Design review of an antibody Fv against a Listeria BIG2 domain-containing protein

A glutamate, set in a short loop with an aspartate and a lysine, marked the binding site on the BIG2 domain-containing protein of Listeria monocytogenes. Threonine-rich strands supplied much of the remaining surface. All structures and binding outcomes here were computed, and none came from an assay.

Target: MEPTSVTVDSASKTVKVGETIKITAGVLPSGAPQDVTFTSSDEAKATVANDGTLTGVAKTTSAITVKVKTVSKPSIFKDVSVTVTDA

Starting Fv: VH: EVQLVESGGSVVQPGRALRLSCAASGITFSTGLMYWVRQAPGKGLEWLGYIVVIGGITYYADSVKGRFTISRDNSKNTLYLQMNSLRIEDTAVYYCAKLLIDEDDDDLRTEVWGQGTTVTVSS VL: QSVLTQPRSVSGSPGQSVTISCTGTSSDVLDDKGVSWYQQHPGKAPKFMIYDVSKRASGVPDRFSGSKSGNTASLIISGLQAEDEADYYCSSRLSNNTRVFGGGTQLTVL

Structure prediction before any mutation:
């Protein structure tokens, strides 16, 4: 079974500088491979670990993007908008 | 005026520990990312890890995970690299670096690097 | 061995353009947000030149430019000058939040 979509717990996230929050992702259909990768569009503003842990690095002036891709079919992904606020 | 200065490099035997320091001046230390990079003699650059300075959250390269620890003391504007269980392969010049972004323009970026400190691991 | 492959050396004459390549060992190593280029003169620390594939770091002359096509990033130096003689490293982010550097390219200006 091939993935058809990525689900996320929120389409947008806010995190303070120096704090962490979690992006929770899933893959549909449930019988498809479930592994995903997370990529920050600007690590100077926020970093994201392989488990979805998002870390605020510096305050954003405009939101950045975390792209959540399926490992088995990277053309299947979901974007999460991220805003980093002052600590 | 912005400056990073590494110190603490020396000649040590395998199995020993060593702590490197990276003192910052002329910048706001407590924000952003800082990281360590090393360069073995005659070889290329190797990224070791980084710290999100204000929160102290760290990430490491697989080659040093479990042996090296990155930390900082914001009151002293100093980044540290604790190196345990040193091996001959850890012989290198060690650099610290900090990413700087202009307060008014996110596209005006640079990195400040120190001049490096030399660690030699030999029997 | 790095997962990023660079030529060992390239050369050019003053005023010419040279291109330094950086090729990933798999198609997901290089992306358009994680590629940087560094210049290193002998005995000196690396200098941050290009980030996010094609954006110049502050103070870097516009004769330095970067691009990416498929699994290969390129650093292009136009109007080559004697002081451009140095080692050049590409760097990319891995999914485990670490960075890797290419093996480096020695540029000689003749």
């Amino acid at each position: 079974m091939e993935p058809t979509s990525v689900t996320v717990d929120s389409a947008s996230k806010t995190v303070k500088v120096g704090e962490t929050i979690k992006i929770t992702a899933g893959v549909l259909p449930s019988g498809a491979p479930q592994d995903v990768t997370f990529t920050s569009s600007d690590e100077a503003k926020a970093t994201v670990a392989n488990d979805g842990t998002l870390t605020g690095v510096a305050k954003t002036t405009s939101a950045i993007t975390v792209k959540v891709k399926t490992v088995s079919k990277p053309s299947i992904f979901k974007d999460v908008s991220v805003t980093v606020t002052d600590a | 005026e912005v400056q990073l200065v590494e110190s603490g490099g020396s000649v040590v035997q395998p199995g020993r520990a060593l702590r490197l320091s990276c003192a910052a001046s002329g910048i706001t230390f407590s924000t952003g990312l800082m990281y360590w990079v090393r360069q073995a003699p005659g070889k290329g650059l190797e990224w070791l890890g980084y710290i999100v300075v204000i929160g102290g959250i760290t990430y490491y390269a697989d080659s040093v995970k479990g042996r090296f620890t990155i930390s900082r003391d914001n009151s002293k504007n100093t980044l540290y690299l604790q190196m345990n269980s040193l091996r001959i392969e850890d012989t290198a010049v060690y650099y610290c670096a900090k990413l700087l972004i202009d307060e008014d323009d996110d596209d005006l970026r640079t990195e400040v690097w120190g001049q490096g400190t030399t660690v030699t691991v030999s029997s | 061995q790095s997962v990023l492959t660079q030529p060992r050396s390239v050369s050019g004459s003053p005023g010419q353009s040279v291109t330094i390549s950086c090729t990933g060992t798999s198609s997901d190593v290089l992306d358009d947000k994680g590629v940087s280029w560094y210049q290193q003169h002998p005995g000196k620390a690396p200098k941050f030149m290009i980030y996010d594939v094609s954006k110049r770091a502050s103070g870097v002359p516009d004769r330095f430019s970067g691009s990416k096509s498929g699994n290969t990033a390129s650093l292009i130096i136009s109007g080559l000058q004697a002081e451009d003689e140095a080692d050049y490293y590409c760097s990319s982010r891995l999914s485990n939040n670490t960075r890797v550097f290419g093996g480096g390219t020695q540029l000689t200006v003749l």

Binder residues carry H: for the heavy chain or L: for the light, and target residues have no prefix. Numbering is sequential along each chain.

The first variant combined H:Leu33 to Phe, H:Gly55 to Leu and H:Ile57 to Val. Originally H:Leu33 touched Val57, H:Gly55 grazed Gly18, and H:Ile57 lay against Thr20 and Thr55. Versus the running best, then the starting design, it was predicted to bind far worse. H:Phe33 met Glu43 and Ala44 instead, H:Leu55 rested on Gly18, and H:Val57 lost steady contact. Neighbouring contacts with Val17 and Thr55 also went, suggesting a disturbed fit.

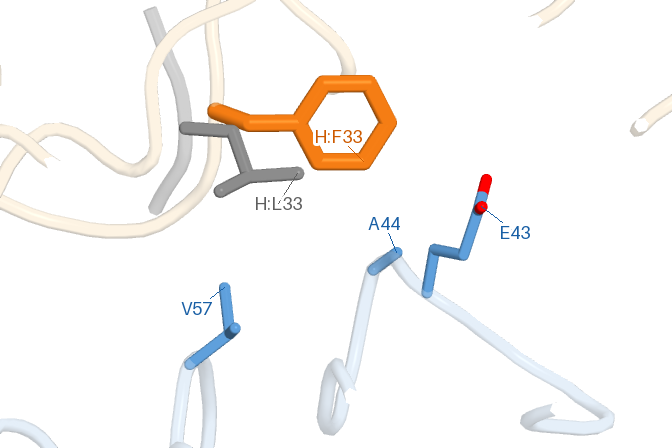
H:Leu33 to Phe is shown with the old side chain gray, the new one orange, and target residues Glu43, Ala44 and Val57 blue. These views use one predicted model apiece and draw its polar contacts as dashes; only those that persist from model to model count as bonds in the text.

Next came H:Val52 to Phe, H:Leu99 to Val and L:Ser95 to Arg. H:Val52 had touched Thr55 and Val57, H:Leu99 had met Ala44, and L:Ser95 had no steady partner. This variant was modelled as a much weaker binder. It could not be placed reliably, so contacts offered no explanation.

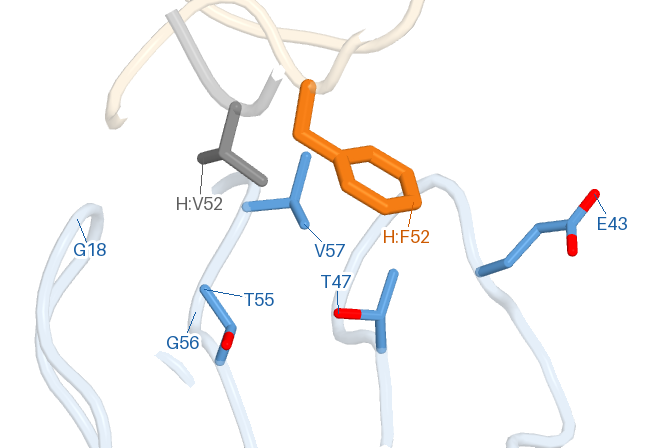
H:Val52 to Phe is shown with Thr55, Gly56 and Val57.

H:Ile54 to Val, H:Gly55 to Phe and L:Arg93 to Val were tried together. The isoleucine had touched Val17, the glycine had skimmed Gly18, and the arginine had bonded to the Ser40 backbone and salt-bridged Glu43. Following these swaps, predicted binding was greatly reduced. H:Phe55 covered Gly18 and Glu19, but H:Val54 left Val17, and L:Val93 merely leaned on Glu43. Any of these changes may have contributed.

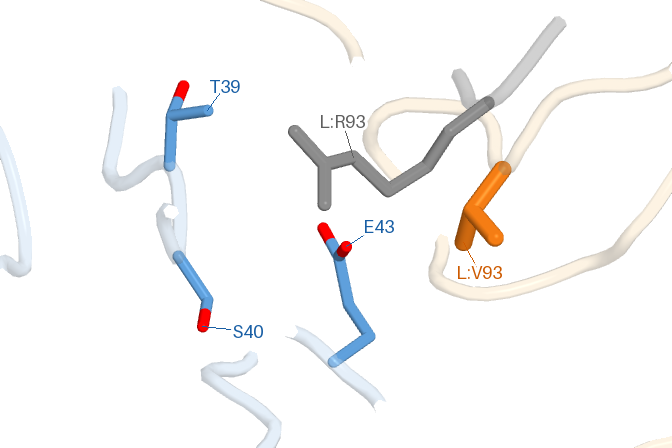
L:Arg93 to Val is shown with Thr39, Ser40 and Glu43.

H:Arg109 to Tyr replaced the salt-bridge partner of Asp42. This swap was predicted to weaken binding. The tyrosine hydrogen-bonded to Asp42 and lay against it and Ala44, but a neutral ring apparently could not replace the charge pairing.

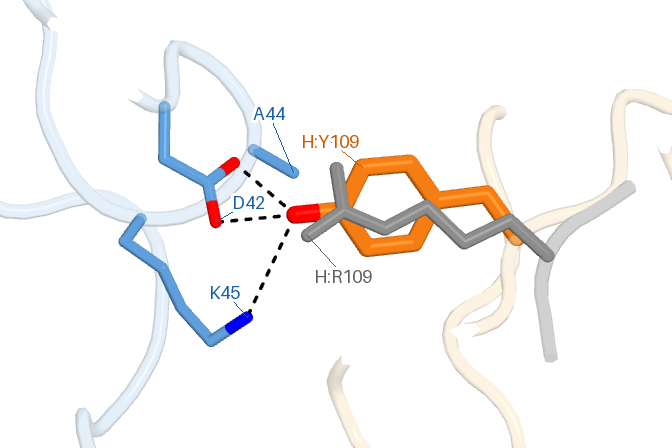
H:Arg109 to Tyr is shown with Asp42, Ala44 and Lys45.

H:Val52 to Arg and H:Ile57 to Thr altered the contacts with Thr20, Thr55 and Val57, while L:Arg93 to Tyr replaced a partner of Ser40 and Glu43. Incorporating them was expected to reduce affinity sharply. No dependable binding geometry emerged, leaving the cause unclear.

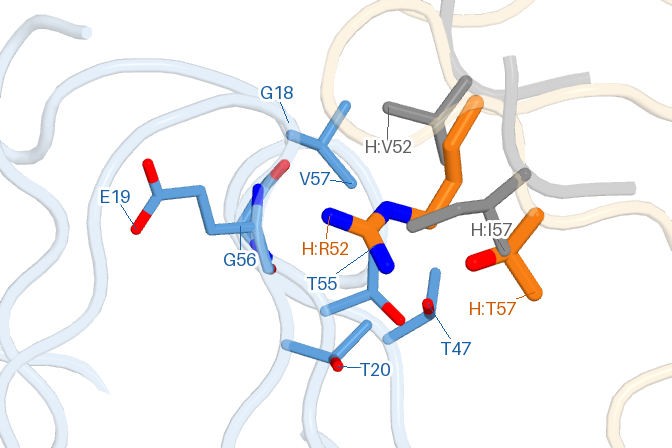
H:Val52 to Arg and H:Ile57 to Thr are overlaid on the earlier design's pose near Thr20, Thr55 and Val57.

H:Tyr50 to His changed a ring that rested on Thr47. The computed outcome was a less stable complex. Histidine only brushed Thr47, although that alone may not explain the loss.

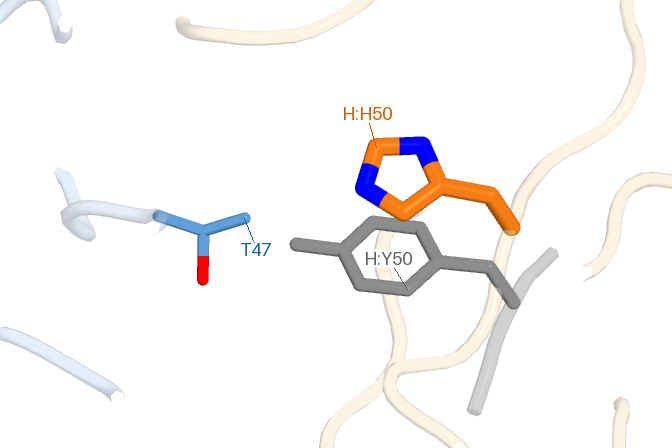
H:Tyr50 to His is shown beside Thr47.

Another variant joined H:Gly32 to Leu, H:Tyr50 to Arg and H:Val52 to Leu. The glycine had grazed Val57, the tyrosine had met Thr47, and the valine had sat against Thr55 and Val57. Versus the running best, it was predicted to bind far worse. Its placement was too uncertain to reveal why.

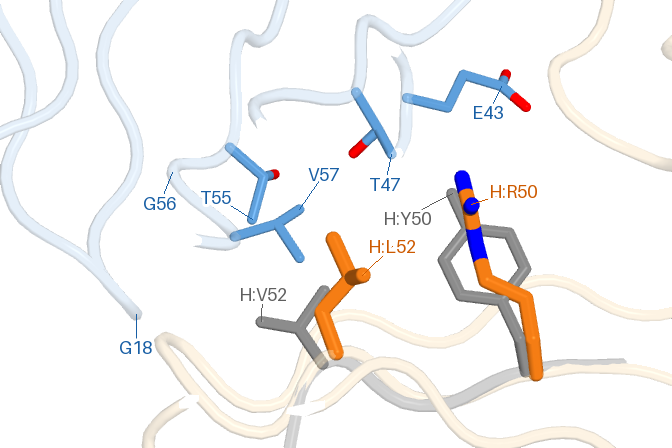
H:Val52 to Leu and H:Tyr50 to Arg are overlaid on the earlier design's pose near Thr47, Thr55 and Val57.

H:Tyr59 to Gly came with L:Ser95 to Met and L:Asn96 to Ser. The tyrosine had touched Ala49, the serine nothing steadily, and the asparagine Asn50 faintly. This variant was about level with the running best in predicted binding. L:Met95 reached Thr37 and L:Ser96 hydrogen-bonded to Asn50, perhaps offsetting lost heavy-chain contacts with Ala49 and Thr47. It was not kept.

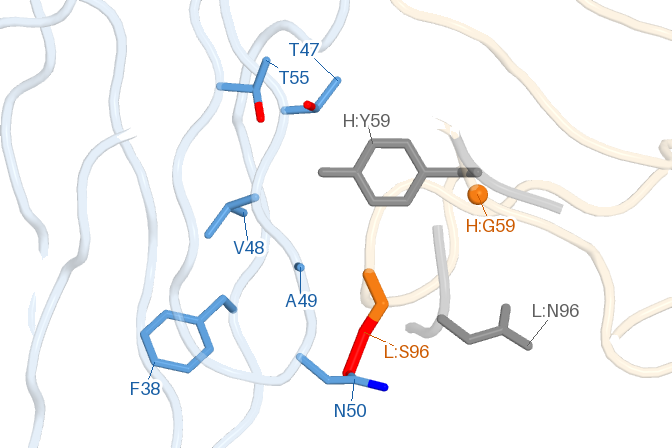
L:Asn96 to Ser and H:Tyr59 to Gly are shown with Thr47, Ala49 and Asn50.

L:Arg93 to Leu changed only the arginine bonded to Ser40 and Glu43. Following this swap, modelled binding was essentially unaltered, and the starting design stayed. Leucine still touched Glu43, while L:Asp32 gained a salt bridge to Lys69. The arginine's polar bonds thus seemed replaceable.

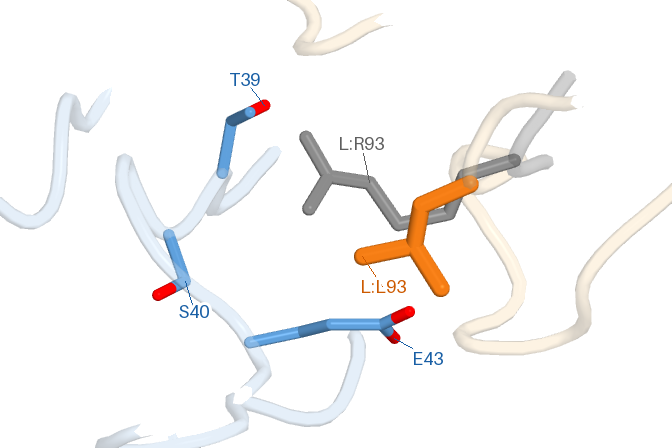
L:Arg93 to Leu is shown with Thr39, Ser40 and Glu43.

H:Asp106 to Glu, H:Arg109 to Met and L:Ser95 to Tyr followed. The aspartate had bonded to Lys45 and Thr61 and the arginine to Asp42, while the serine had no regular contact. The combination was predicted to weaken binding. H:Glu106 kept both bonds and L:Tyr95 engaged Thr37 and Asn50, but H:Met109 only grazed Ala44. Losing the Asp42 salt bridge was the likeliest cost.

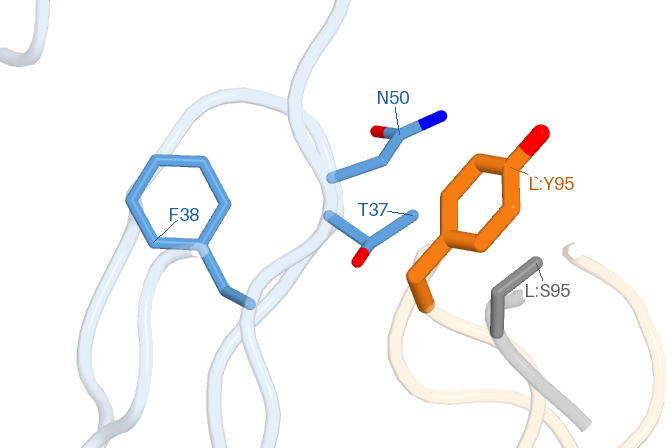
L:Ser95 to Tyr is shown with Thr37, Phe38 and Asn50.

H:Gly55 to Asn added a side chain where glycine had scarcely reached Gly18. Incorporating it was expected to boost affinity, and this variant became the running best. The asparagine hydrogen-bonded to the backbone of Gly18, which has no side chain to shield it. That bond probably helped outweigh losses elsewhere, including the salt bridge between L:Arg99 and Glu43.

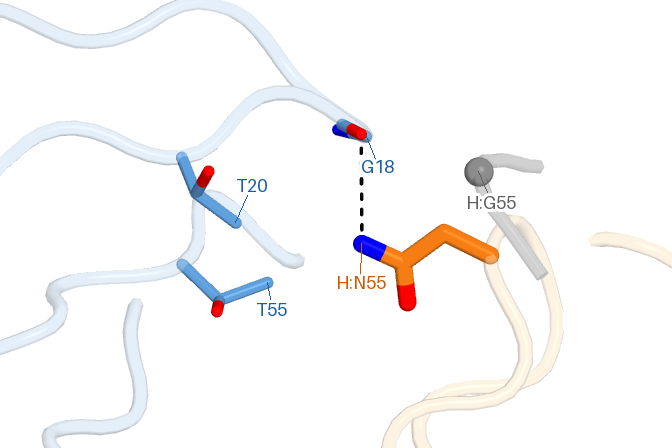
H:Gly55 to Asn is shown with Gly18, Thr20 and Thr55.

On this background, H:Arg109 to Tyr again replaced the partner of Asp42. The predicted outcome was a destabilized complex. Tyrosine once more hydrogen-bonded to Asp42 and touched Ala44, reinforcing the inference that charge mattered more here than added contact.

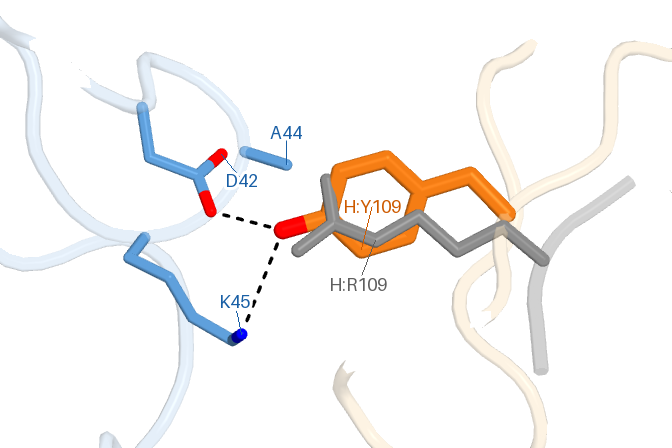
H:Arg109 to Tyr is shown among Asp42, Ala44 and Lys45.

H:Ile57 to Ala, H:Asp106 to Glu and H:Arg109 to Tyr were then combined. The isoleucine had touched Thr55, the aspartate Lys45 and Thr61, and the arginine Asp42. Versus the running best, the variant was computed to bind worse. H:Ala57 hardly reached Thr55, and hydrogen bonds replaced the salt bridges to Lys45 and Asp42, plausibly loosening the hold on the charged loop.

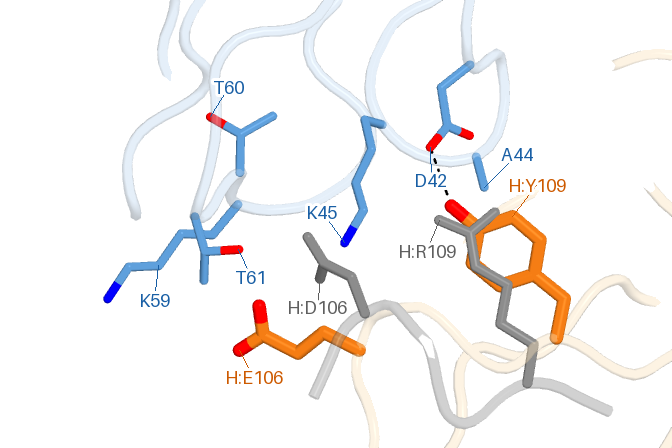
H:Asp106 to Glu and H:Arg109 to Tyr are shown with Asp42, Lys45 and Thr61.

H:Asp106 to Glu was also tried with H:Leu108 to Ala and H:Glu111 to Gln. Only the aspartate had steady partners, Lys45 and Thr61. This variant was a stronger predicted binder and became the running best. H:Glu106 kept the Lys45 salt bridge and a Thr61 hydrogen bond, while the other two stayed off the target. The contacts did not clearly explain the gain, though removing a negative charge may have suited the acidic site.

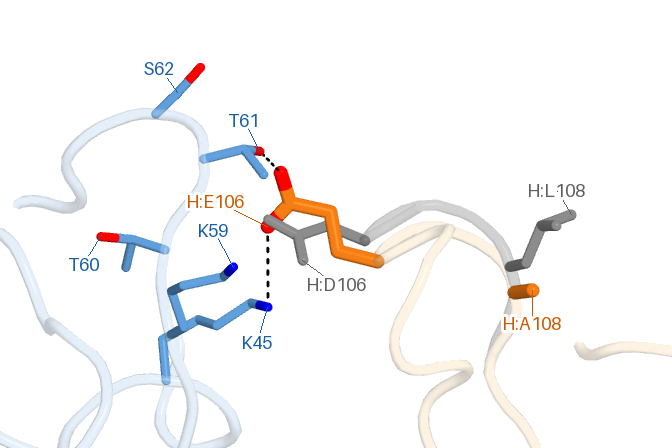
H:Asp106 to Glu and H:Leu108 to Ala are shown with Lys45, Thr61 and Ser62.

H:Tyr50 to Asn, H:Ile54 to Tyr and H:Ile101 to Val came next. By then H:Tyr50 only brushed Glu43 and Thr47, H:Ile54 rested on Gly18, and H:Ile101 grazed Ala44. Following these swaps, predicted binding was enhanced, and all were kept. H:Tyr54 spanned Val17 and Gly18, H:Asn50 had no steady partner, and H:Val101 still grazed Ala44. L:Asn96 gained contacts with Phe38, Ala49 and Asn50. Broader coverage by the new ring and a closer light chain may both have helped, but no swap was isolated.

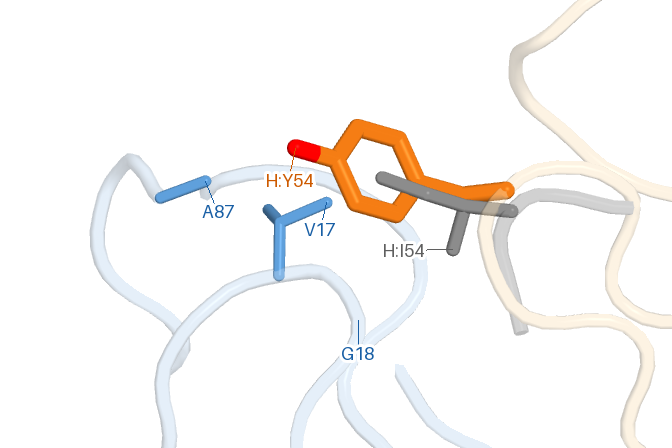
H:Ile54 to Tyr is shown with Val17, Gly18 and Ala87.

That variant was the overall best, carrying H:Asn50, H:Tyr54, H:Asn55, H:Val101, H:Glu106, H:Ala108 and H:Gln111. It was predicted to bind far better than the start, with a confidently modelled interface.

Final Fv: VH: EVQLVESGGSVVQPGRALRLSCAASGITFSTGLMYWVRQAPGKGLEWLGNIVVYNGITYYADSVKGRFTISRDNSKNTLYLQMNSLRIEDTAVYYCAKLLVDEDDEDARTQVWGQGTTVTVSS VL: QSVLTQPRSVSGSPGQSVTISCTGTSSDVLDDKGVSWYQQHPGKAPKFMIYDVSKRASGVPDRFSGSKSGNTASLIISGLQAEDEADYYCSSRLSNNTRVFGGGTQLTVL

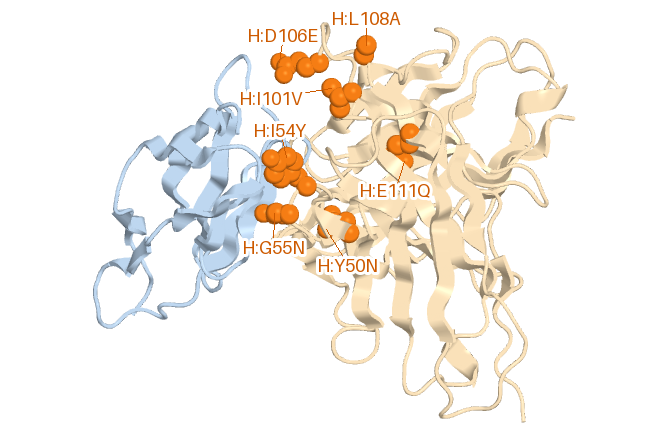
The whole final complex shows the target pale blue, the binder pale orange, and side chains differing from the start as orange spheres.

The predictions favored matching the target's charged loop, most clearly with H:Arg109 against Asp42, alongside an acidic residue at H:106 for Lys45 and Thr61. L:Arg93 and L:Arg99 paired with Glu43, although leucine served about equally at L:93. Near Val17 and Gly18, they favored a hydrogen-bonding asparagine at H:55 and, less certainly, tyrosine at H:54. H:Leu33, H:Val52 and H:Leu99 supplied aliphatic contacts around Val57 and Ala44, while L:Asn96 and L:Asn97 bonded to the backbone of the target's strands.

The clearest change to avoid was a neutral residue at H:109. Histidine at H:50 also lowered predicted binding, though tyrosine there was not indispensable. Enlarging H:Val52 or shrinking H:Ile57 always accompanied poorer predictions, but neither was tried alone.